Engineer: The surface our binder covers is a mixed one: greasy leucine, isoleucine and proline side chains, with several arginines around them, spread over helices, a strand and the loops between. It belongs to the SCP2 domain-containing protein from a Thermoleophilia bacterium. The binder is a 66-residue minibinder, and the two sequences are these.
Target: MSVTFASQEWADSLAVQLRGDAQVRTESVTWIFGPIVVAIDADPEHGLEATAIRIDVFEGDVQGVELIPADSADRLPFVVGGSLARWKSVFAGQLAIGDGILQSRLRVRGDLPTLTRHRALLDAVARVGASIETTWQDELVDAATAG
Starting binder: HHRRFRIRRVRAVKENGEEFIFTRKEPAELDDFDEEELEILEFAEELLSNLREDGFEVEEKFEDVN

A model of the two together, with the target as the first chain:
Amino acid sequence: MSVTFASQEWADSLAVQLRGDAQVRTESVTWIFGPIVVAIDADPEHGLEATAIRIDVFEGDVQGVELIPADSADRLPFVVGGSLARWKSVFAGQLAIGDGILQSRLRVRGDLPTLTRHRALLDAVARVGASIETTWQDELVDAATAG
Amino acid sequence: HHRRFRIRRVRAVKENGEEFIFTRKEPAELDDFDEEELEILEFAEELLSNLREDGFEVEEKFEDVN
């Protein structure tokens, strides 16, 4: 069953998949630095308000994944942000998160050595997110146009 | 033998409001960088170069660790 990107149902699916993934567990054993946030830009043309997904992980344990208001991400220590199109590329396996940051396609807030040391964790999260059968907001048929 | 450290804070902002904010704890003396610290420096330098090419205005600040 397909779920809409950046919905609570999508976040719930991510939580289940992250918890079941051995690589996520292995690569997060050393992660003690607080939540990792996926910030998603507003896309008004496709009915998407700015929002964020908070991933709570500590020492190999994915404690929760929660959709949060975009403003709640402003003070969190590790945030990777980008447009719907950029996140779609990430979760299609076409853009690694580290490369997205390096190429200024994804924004970053946080301690750079910590993120660099945990690049494999970020890659694992992206791979797991790519396993979710996703309905993307930019692929929805415009009812006004069709009608 | 103690290596002194500082925190480099980078804020890069584009006219449209896009913003990168990242930090890096690093040795205060250039000769004190180990191999991993040099690799992180190289990544950070490439990122800053790409940000400047893409029109970001970059500000760097330093804070003492002690």
């Amino acid at each position: 069953m397909s779920v809409t990107f950046a919905s609570q149902e999508w976040a719930d699916s991510l939580a289940v998949q992250l918890r079941g993934d051995a690589q996520v567990r292995t690569e997060s054993v050393t992660w003690i630095f607080g939540p990792i946030v996926v910030a998603i830009d507003a896309d008004p043309e496709h009915g998407l308000e700015a929002t964020a997904i908070r991933i709570d992980v500590f020492e190999g344990d994915v404690q929760g994944v929660e959709l949060i208001p975009a403003d709640s991400a402003d003070r969190l220590p590790f945030v990777v942000g980008g447009s719907l199109a950029r996140w779609k590329s990430v979760f299609a396996g076409q853009l690694a998160i580290g490369d997205g940051i390096l190429q200024s396609r994804l924004r970053v807030r946080g301690d750079l050595p910590t993120l660099t040391r945990h690049r494999a964790l970020l890659d694992a999260v992206a791979r797991v997110g790519a396993s979710i059968e996703t309905t993307w907001q930019d692929e929805l048929v415009d009812a006004a146009t069709a009608g | 033998h103690h290596r002194r450290f500082r925190i480099r804070r980078v804020r890069a902002v584009k006219e449209n409001g896009e913003e990168f904010i990242f930090t890096r704890k690093e040795p205060a003396e250039l000769d004190d960088f180990d191999e991993e610290e040099l690799e992180i420096l190289e990544f950070a330098e490439e990122l800053l170069s790409n940000l400047r090419e893409d029109g970001f205005e970059v500000e760097e600040k330093f804070e003492d660790v002690n």
How does the binder hold on?

Analyst: Through one strand and one helix. In the strand, the backbone of I21 and T23 hydrogen-bonds with the target's V108, G110 and L112. Around them, E18 and F20 pack on R107, F22 on L112 and R24 on P113. In the helix, I40, F43 and L47 cover the target's greasy residues, E36 forms a salt bridge with R117, the side chain of N50 hydrogen-bonds to the backbone of L102, and D54 hydrogen-bonds to S104. The structures and the outcomes alike are computed from a predicted interface, and no experiment has confirmed them.

Engineer: Start in the strand, with the binder's T23 beside the target's D111. Does T23V reduce the predicted affinity?

Analyst: Yes, by a large margin in the model. T23 hydrogen-bonds to D111 as well as pairing through its backbone, whereas V23 gets no reliable placement. A likely reason is that valine sets a nonpolar side chain next to a charged aspartate. T23 stays.

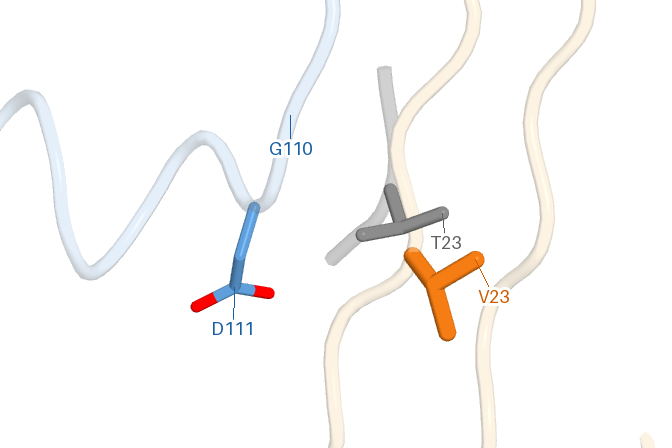
Close-up of T23V, with the old side chain in gray, the new one in orange and the target's G110 and D111 in blue. Here and below, any dashes link polar atoms that lie close in one sampled model; the text follows the consensus of the predictions, so the two can differ.

Engineer: On the helix, L47 sits against the target's I101 and L102. Does L47F give the target a stronger partner than the incumbent?

Analyst: No, a much weaker one is predicted. L47 packs on both residues, but the model is too unsure of F47's position for its contacts to be read. Phenylalanine is bulkier, so it may not fit the space leucine fills. L47 stays.

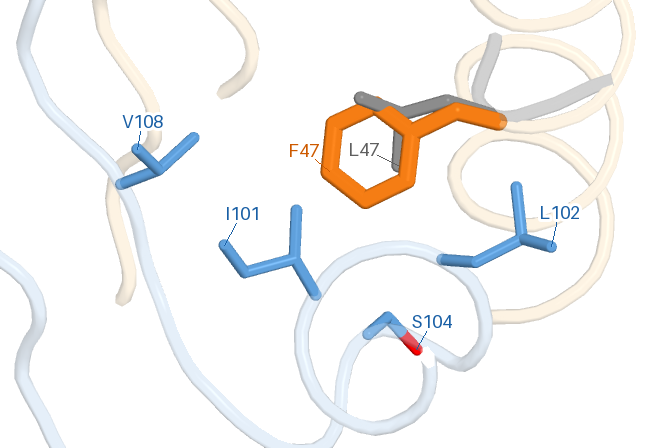
Close-up of L47F, the variant laid onto the earlier design's pose, with the target's I101, L102, S104 and V108.

Engineer: Back to position 23, now with a smaller polar residue. Compare the T23S candidate with the incumbent: which should bind more tightly?

Analyst: The T23S candidate, according to the prediction. S23 keeps the backbone hydrogen bonds with the target's G110 and L112 but loses the one to D111, so the contacts alone don't explain the gain. Serine is at least small and still polar beside that aspartate, which may be enough here. S23 is carried forward.

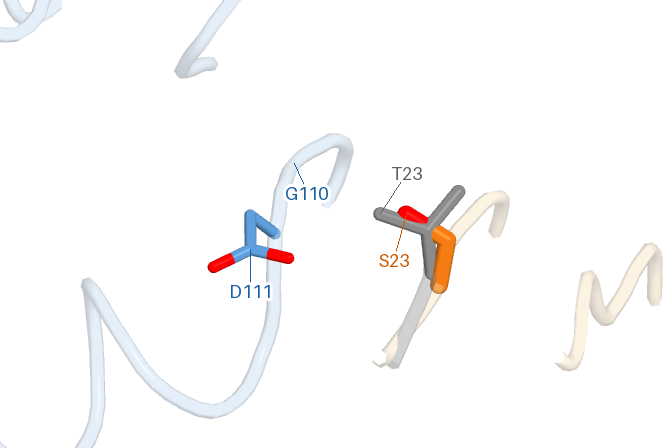
Close-up of T23S, with the target's G110 and D111.

Engineer: Next to it, F22 lies on the target's L112. Does F22I reduce the predicted affinity?

Analyst: Yes, it is expected to bind less well. I22 still packs on L112 and adds V108, but E18 elsewhere in the strand no longer packs on the target's R107. Isoleucine is smaller and lacks the flat aromatic ring, which may cost more than the extra contact returns. F22 stays.

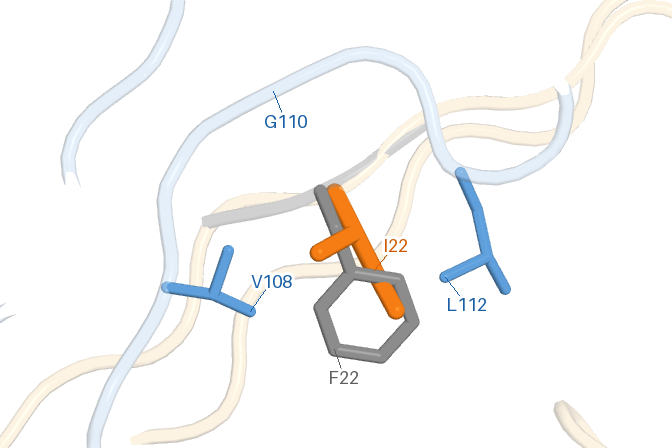
Close-up of F22I, with the target's V108, G110 and L112.

Engineer: I21 pairs with the target strand through its backbone and rests its side chain on R109. Would I21L make a stronger partner?

Analyst: No, a far weaker one by the model's estimate. Yet L21 keeps every listed contact: the backbone hydrogen bonds with V108 and G110, and the packing on R109. The contacts give no explanation, so the drop is best taken as a warning about this position. I21 stays.

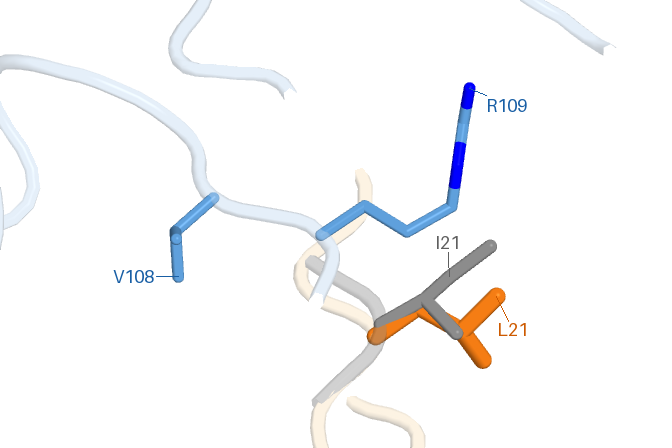
Close-up of I21L, with the target's V108 and R109.

Engineer: E19 only grazes the target's R107. Set E19Y against the incumbent: which is predicted to hold the target better?

Analyst: The incumbent, by a wide margin. Y19 does pack on R107, but E18 loses its own packing there, and D54 on the helix loses its hydrogen bond to S104. Tyrosine also removes a negative charge close to an arginine, a plausible part of the cost. E19 stays.

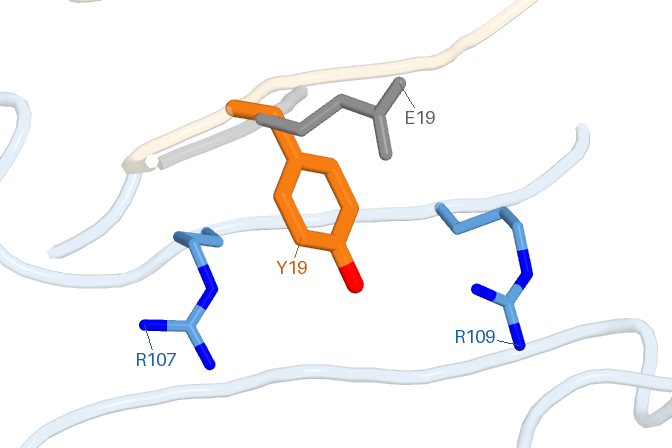
Close-up of E19Y, with the target's R107 and R109.

Engineer: Its neighbor E18 packs directly on R107. Does E18V reduce the predicted affinity?

Analyst: Yes, severely in the model. V18 has no lasting contact with the target. The likely loss is an acidic side chain facing a basic one, since valine is shorter and has no charge to offer R107. E18 stays.

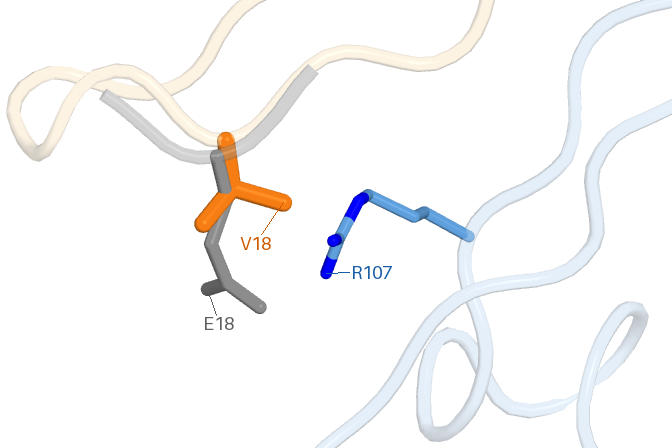
Close-up of E18V, with the target's R107.

Engineer: R24 lies over the target's P113. Is R24H expected to improve on the incumbent?

Analyst: No, it is predicted to be much weaker. H24 still packs on P113, so the contact list does not account for the fall. Histidine is shorter than arginine and may cover the proline less well, but that is only a guess. R24 stays.

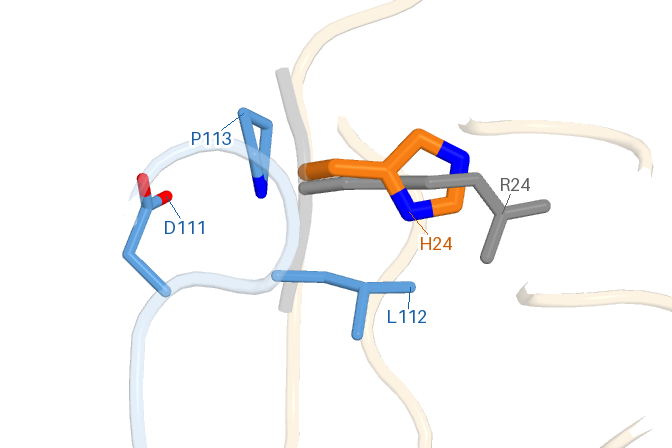
Close-up of R24H, with the target's D111, L112 and P113.

Engineer: Position 19 again, with the charge reversed. Between E19R and the incumbent, which does the model favor?

Analyst: The incumbent, very clearly. R19 still only grazes R107, now with a touch of V108, and E36 on the helix loses its packing on the target's R117. Placing a positive charge near the positive R107 probably brings repulsion. E19 stays.

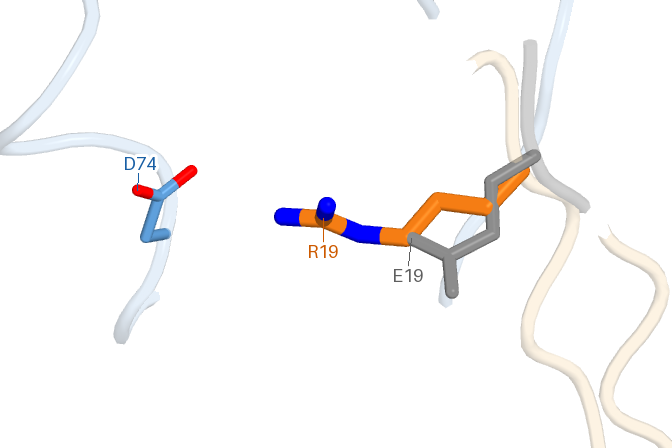
Close-up of E19R, with the target's D74.

Engineer: A44, on the helix, just reaches the target's L112. Does A44K reduce the predicted affinity?

Analyst: Yes, heavily. A44 makes only a light contact, and the model cannot place K44 with any assurance. A long, charged side chain is probably a poor match for a tight spot beside a leucine. A44 stays.

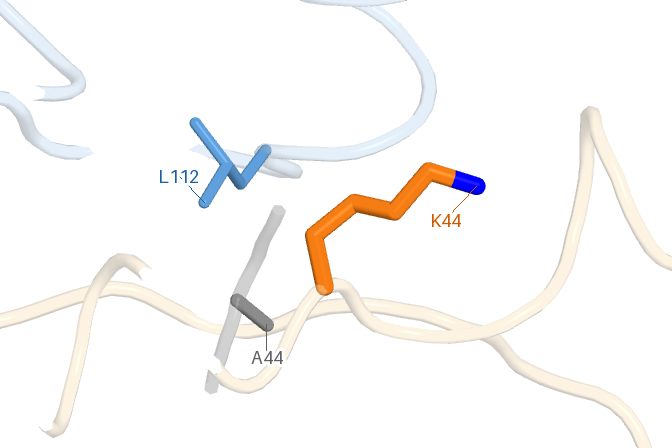
Close-up of A44K, with the target's L112.

Engineer: Return to R24, this time with a long side chain that has no charge. Does R24M give the target a stronger partner?

Analyst: Yes, a stronger one is predicted. M24 packs on P113 just as R24 did, so the gain doesn't show as a new contact. Methionine is long and nonpolar, which may suit a proline better than either arginine or the shorter, more polar histidine. M24 joins S23 in the incumbent.

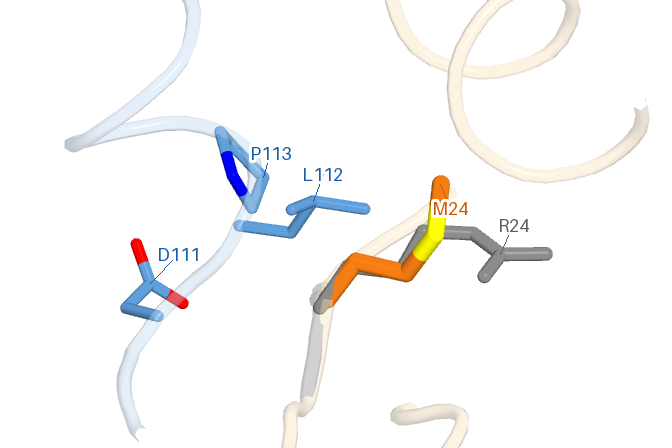
Close-up of R24M, with the target's D111, L112 and P113.

Engineer: F20 spans the target's S104, L106, R107 and V108. Compare F20I with the incumbent: which should bind more tightly?

Analyst: The incumbent, in the model's view. I20 keeps R107 and V108 but no longer reaches S104 or L106. Elsewhere I40 gains packing on R117, while I21 loses R109. The simplest reading is that isoleucine is too small to cover what phenylalanine covers. F20 stays.

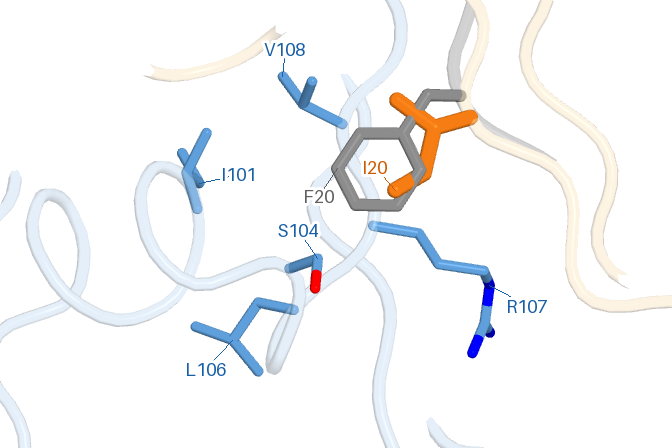
Close-up of F20I, with the target's I101, S104, L106, R107 and V108.

Engineer: What about keeping the acid at 19 but shortening it? Does E19D reduce the predicted affinity?

Analyst: No, it leaves it about as it was. D19 brushes R107, V108 and R109, much as E19 brushes the first two, although E18 loses its packing on R107. The negative charge near the arginines survives, which may be why little changes. With no gain, E19 stays.

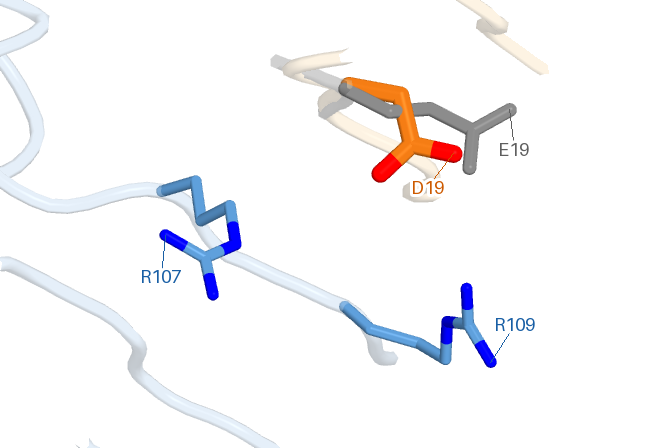
Close-up of E19D, with the target's R107 and R109.

Engineer: E46, on the helix, packs on the target's L102. Is E46I predicted to be a stronger partner?

Analyst: No, an equivalent one. I46 packs on L102 too. A greasy side chain might be expected to do better against a leucine, but the prediction shows no such benefit. E46 stays.

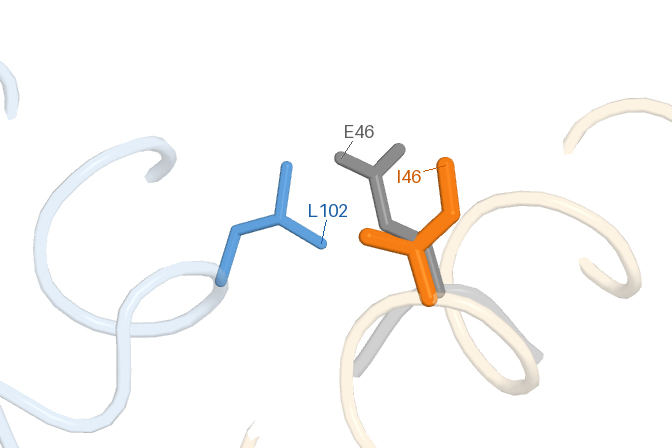
Close-up of E46I, with the target's L102.

Engineer: The strand has changed since L47F was first tried. Against the present incumbent, with S23 and M24, which comes out ahead?

Analyst: The incumbent, again by a large predicted margin. This time F47 has a readable position, packing on I101, L102 and V108. But E18 loses R107, F20 loses V108 and I21 loses R109. The larger ring seems to gain its contact at the strand's expense. L47 stays.

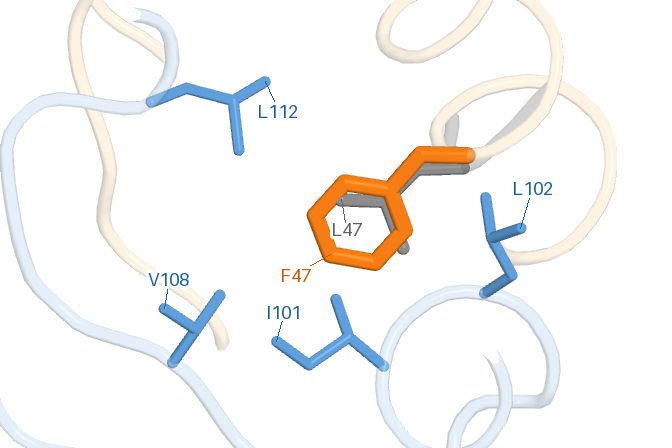
Close-up of L47F in the later incumbent, with the target's I101, L102, V108 and L112.

Engineer: Then go smaller. Does L47V reduce the predicted affinity?

Analyst: Yes, greatly. V47 still packs on L102 but loses I101, and I40's new packing on R117 doesn't make up for it. Valine is probably too short to fill the space. L47 stays.

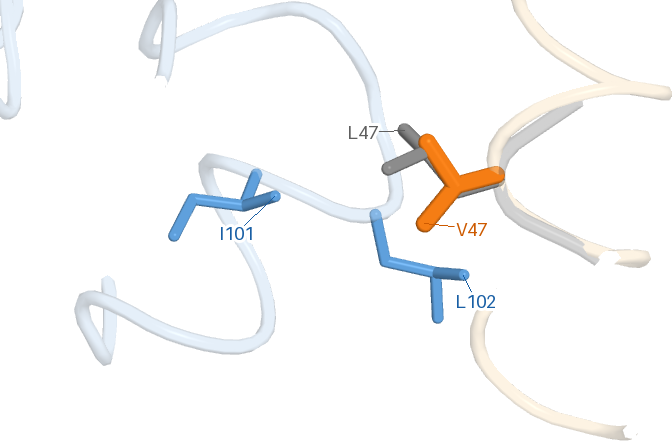
Close-up of L47V, with the target's I101 and L102.

Engineer: E46 once more, trimmed to almost nothing. Would E46A make a stronger partner for the target?

Analyst: No, the model rates it equivalent. A46 merely grazes L102, where E46 packs on it. Losing that contact at no visible cost suggests that the position carries little of the interface. E46 stays.

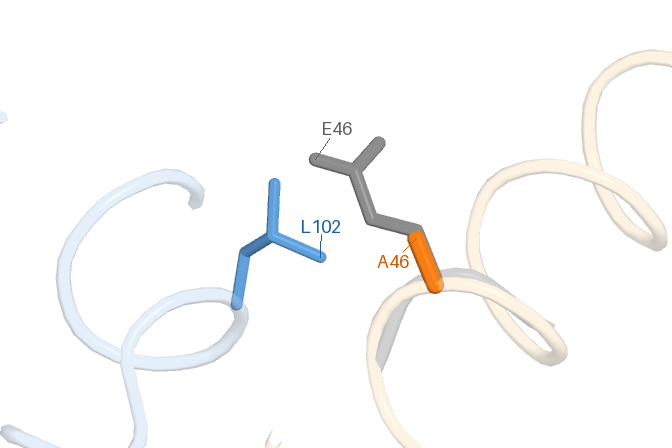
Close-up of E46A, with the target's L102.

Engineer: Further along the helix, L51 lightly touches the target's S104. Compare L51Y with the incumbent: which is predicted to bind more tightly?

Analyst: The incumbent, by far. Y51 packs on S104 and its side chain hydrogen-bonds to the backbone of I101. Meanwhile E18 loses R107, F20 loses V108, and I21 loses its backbone hydrogen bond with G110. The bulk of tyrosine probably disturbs more than it adds. L51 stays.

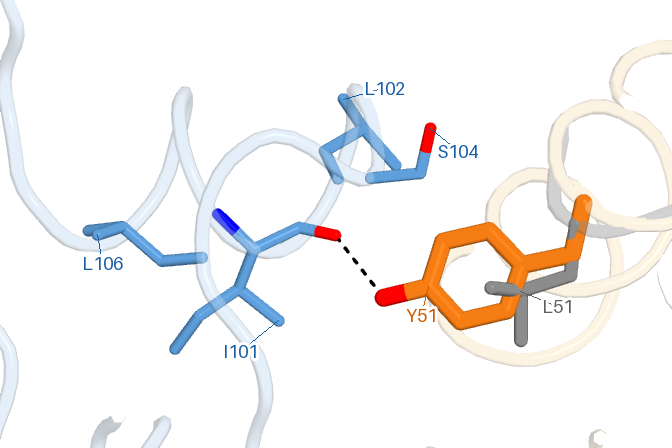
Close-up of L51Y, with the target's I101, L102, S104 and L106.

Engineer: And without the hydroxyl? Does L51F reduce the predicted affinity?

Analyst: Yes, by a large margin. F51 has no position the model trusts, so its contacts can't be compared. Like tyrosine, phenylalanine is bulkier than leucine, and size is a likely common cause. L51 stays.

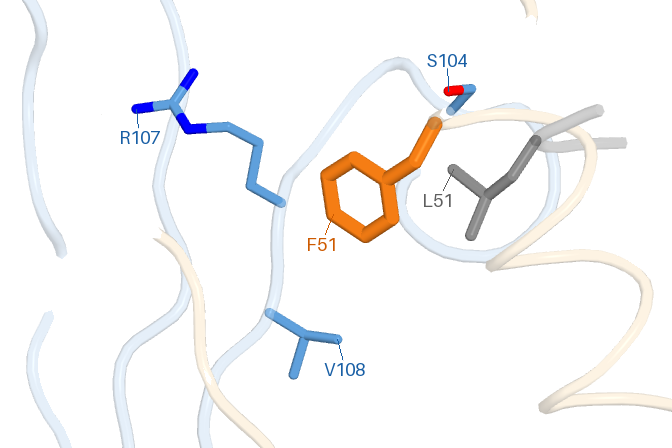
Close-up of L51F, with the target's S104, R107 and V108.

Engineer: Which design stands as the overall best?

Analyst: The one carrying T23S and R24M together, predicted to be far better than the starting binder.
Best design: HHRRFRIRRVRAVKENGEEFIFSMKEPAELDDFDEEELEILEFAEELLSNLREDGFEVEEKFEDVN

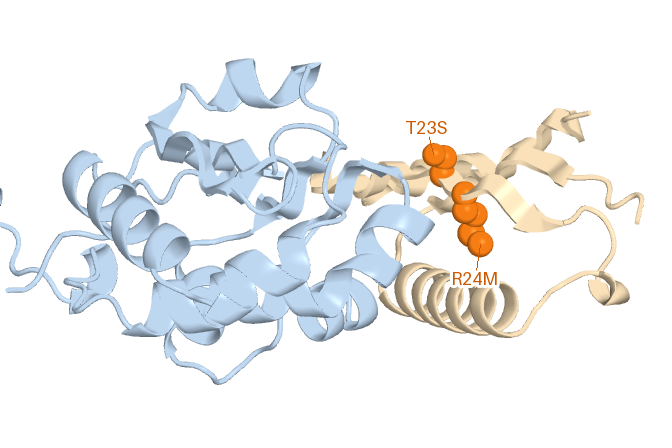
The whole complex, target in pale blue and binder in pale orange, with the side chains that differ from the start shown as orange spheres.

Engineer: So what does this target want from a binder?

Analyst: The predictions favor a strand with a distinct job at each position. Position 18 wants an acid for the target's R107, and 19 does best with an acid of either length. Positions 20 and 22 want phenylalanine, since isoleucine does worse at both. Position 21 favors isoleucine, for reasons the contacts don't reveal. Position 23 wants something small and polar beside D111, and 24 a long, nonpolar side chain over P113.

On the helix, 47 wants leucine exactly: valine is too small and phenylalanine too large for I101 and L102. Keep 51 as leucine rather than an aromatic, and 44 small rather than long and charged. Position 46 is tolerant. E36, I40, F43, N50 and D54 also make contacts, but with no substitutions tried there, their importance remains untested.

Above all, avoid positive charge near R107, and be wary of a bulky residue that wins one new contact while the strand loses several.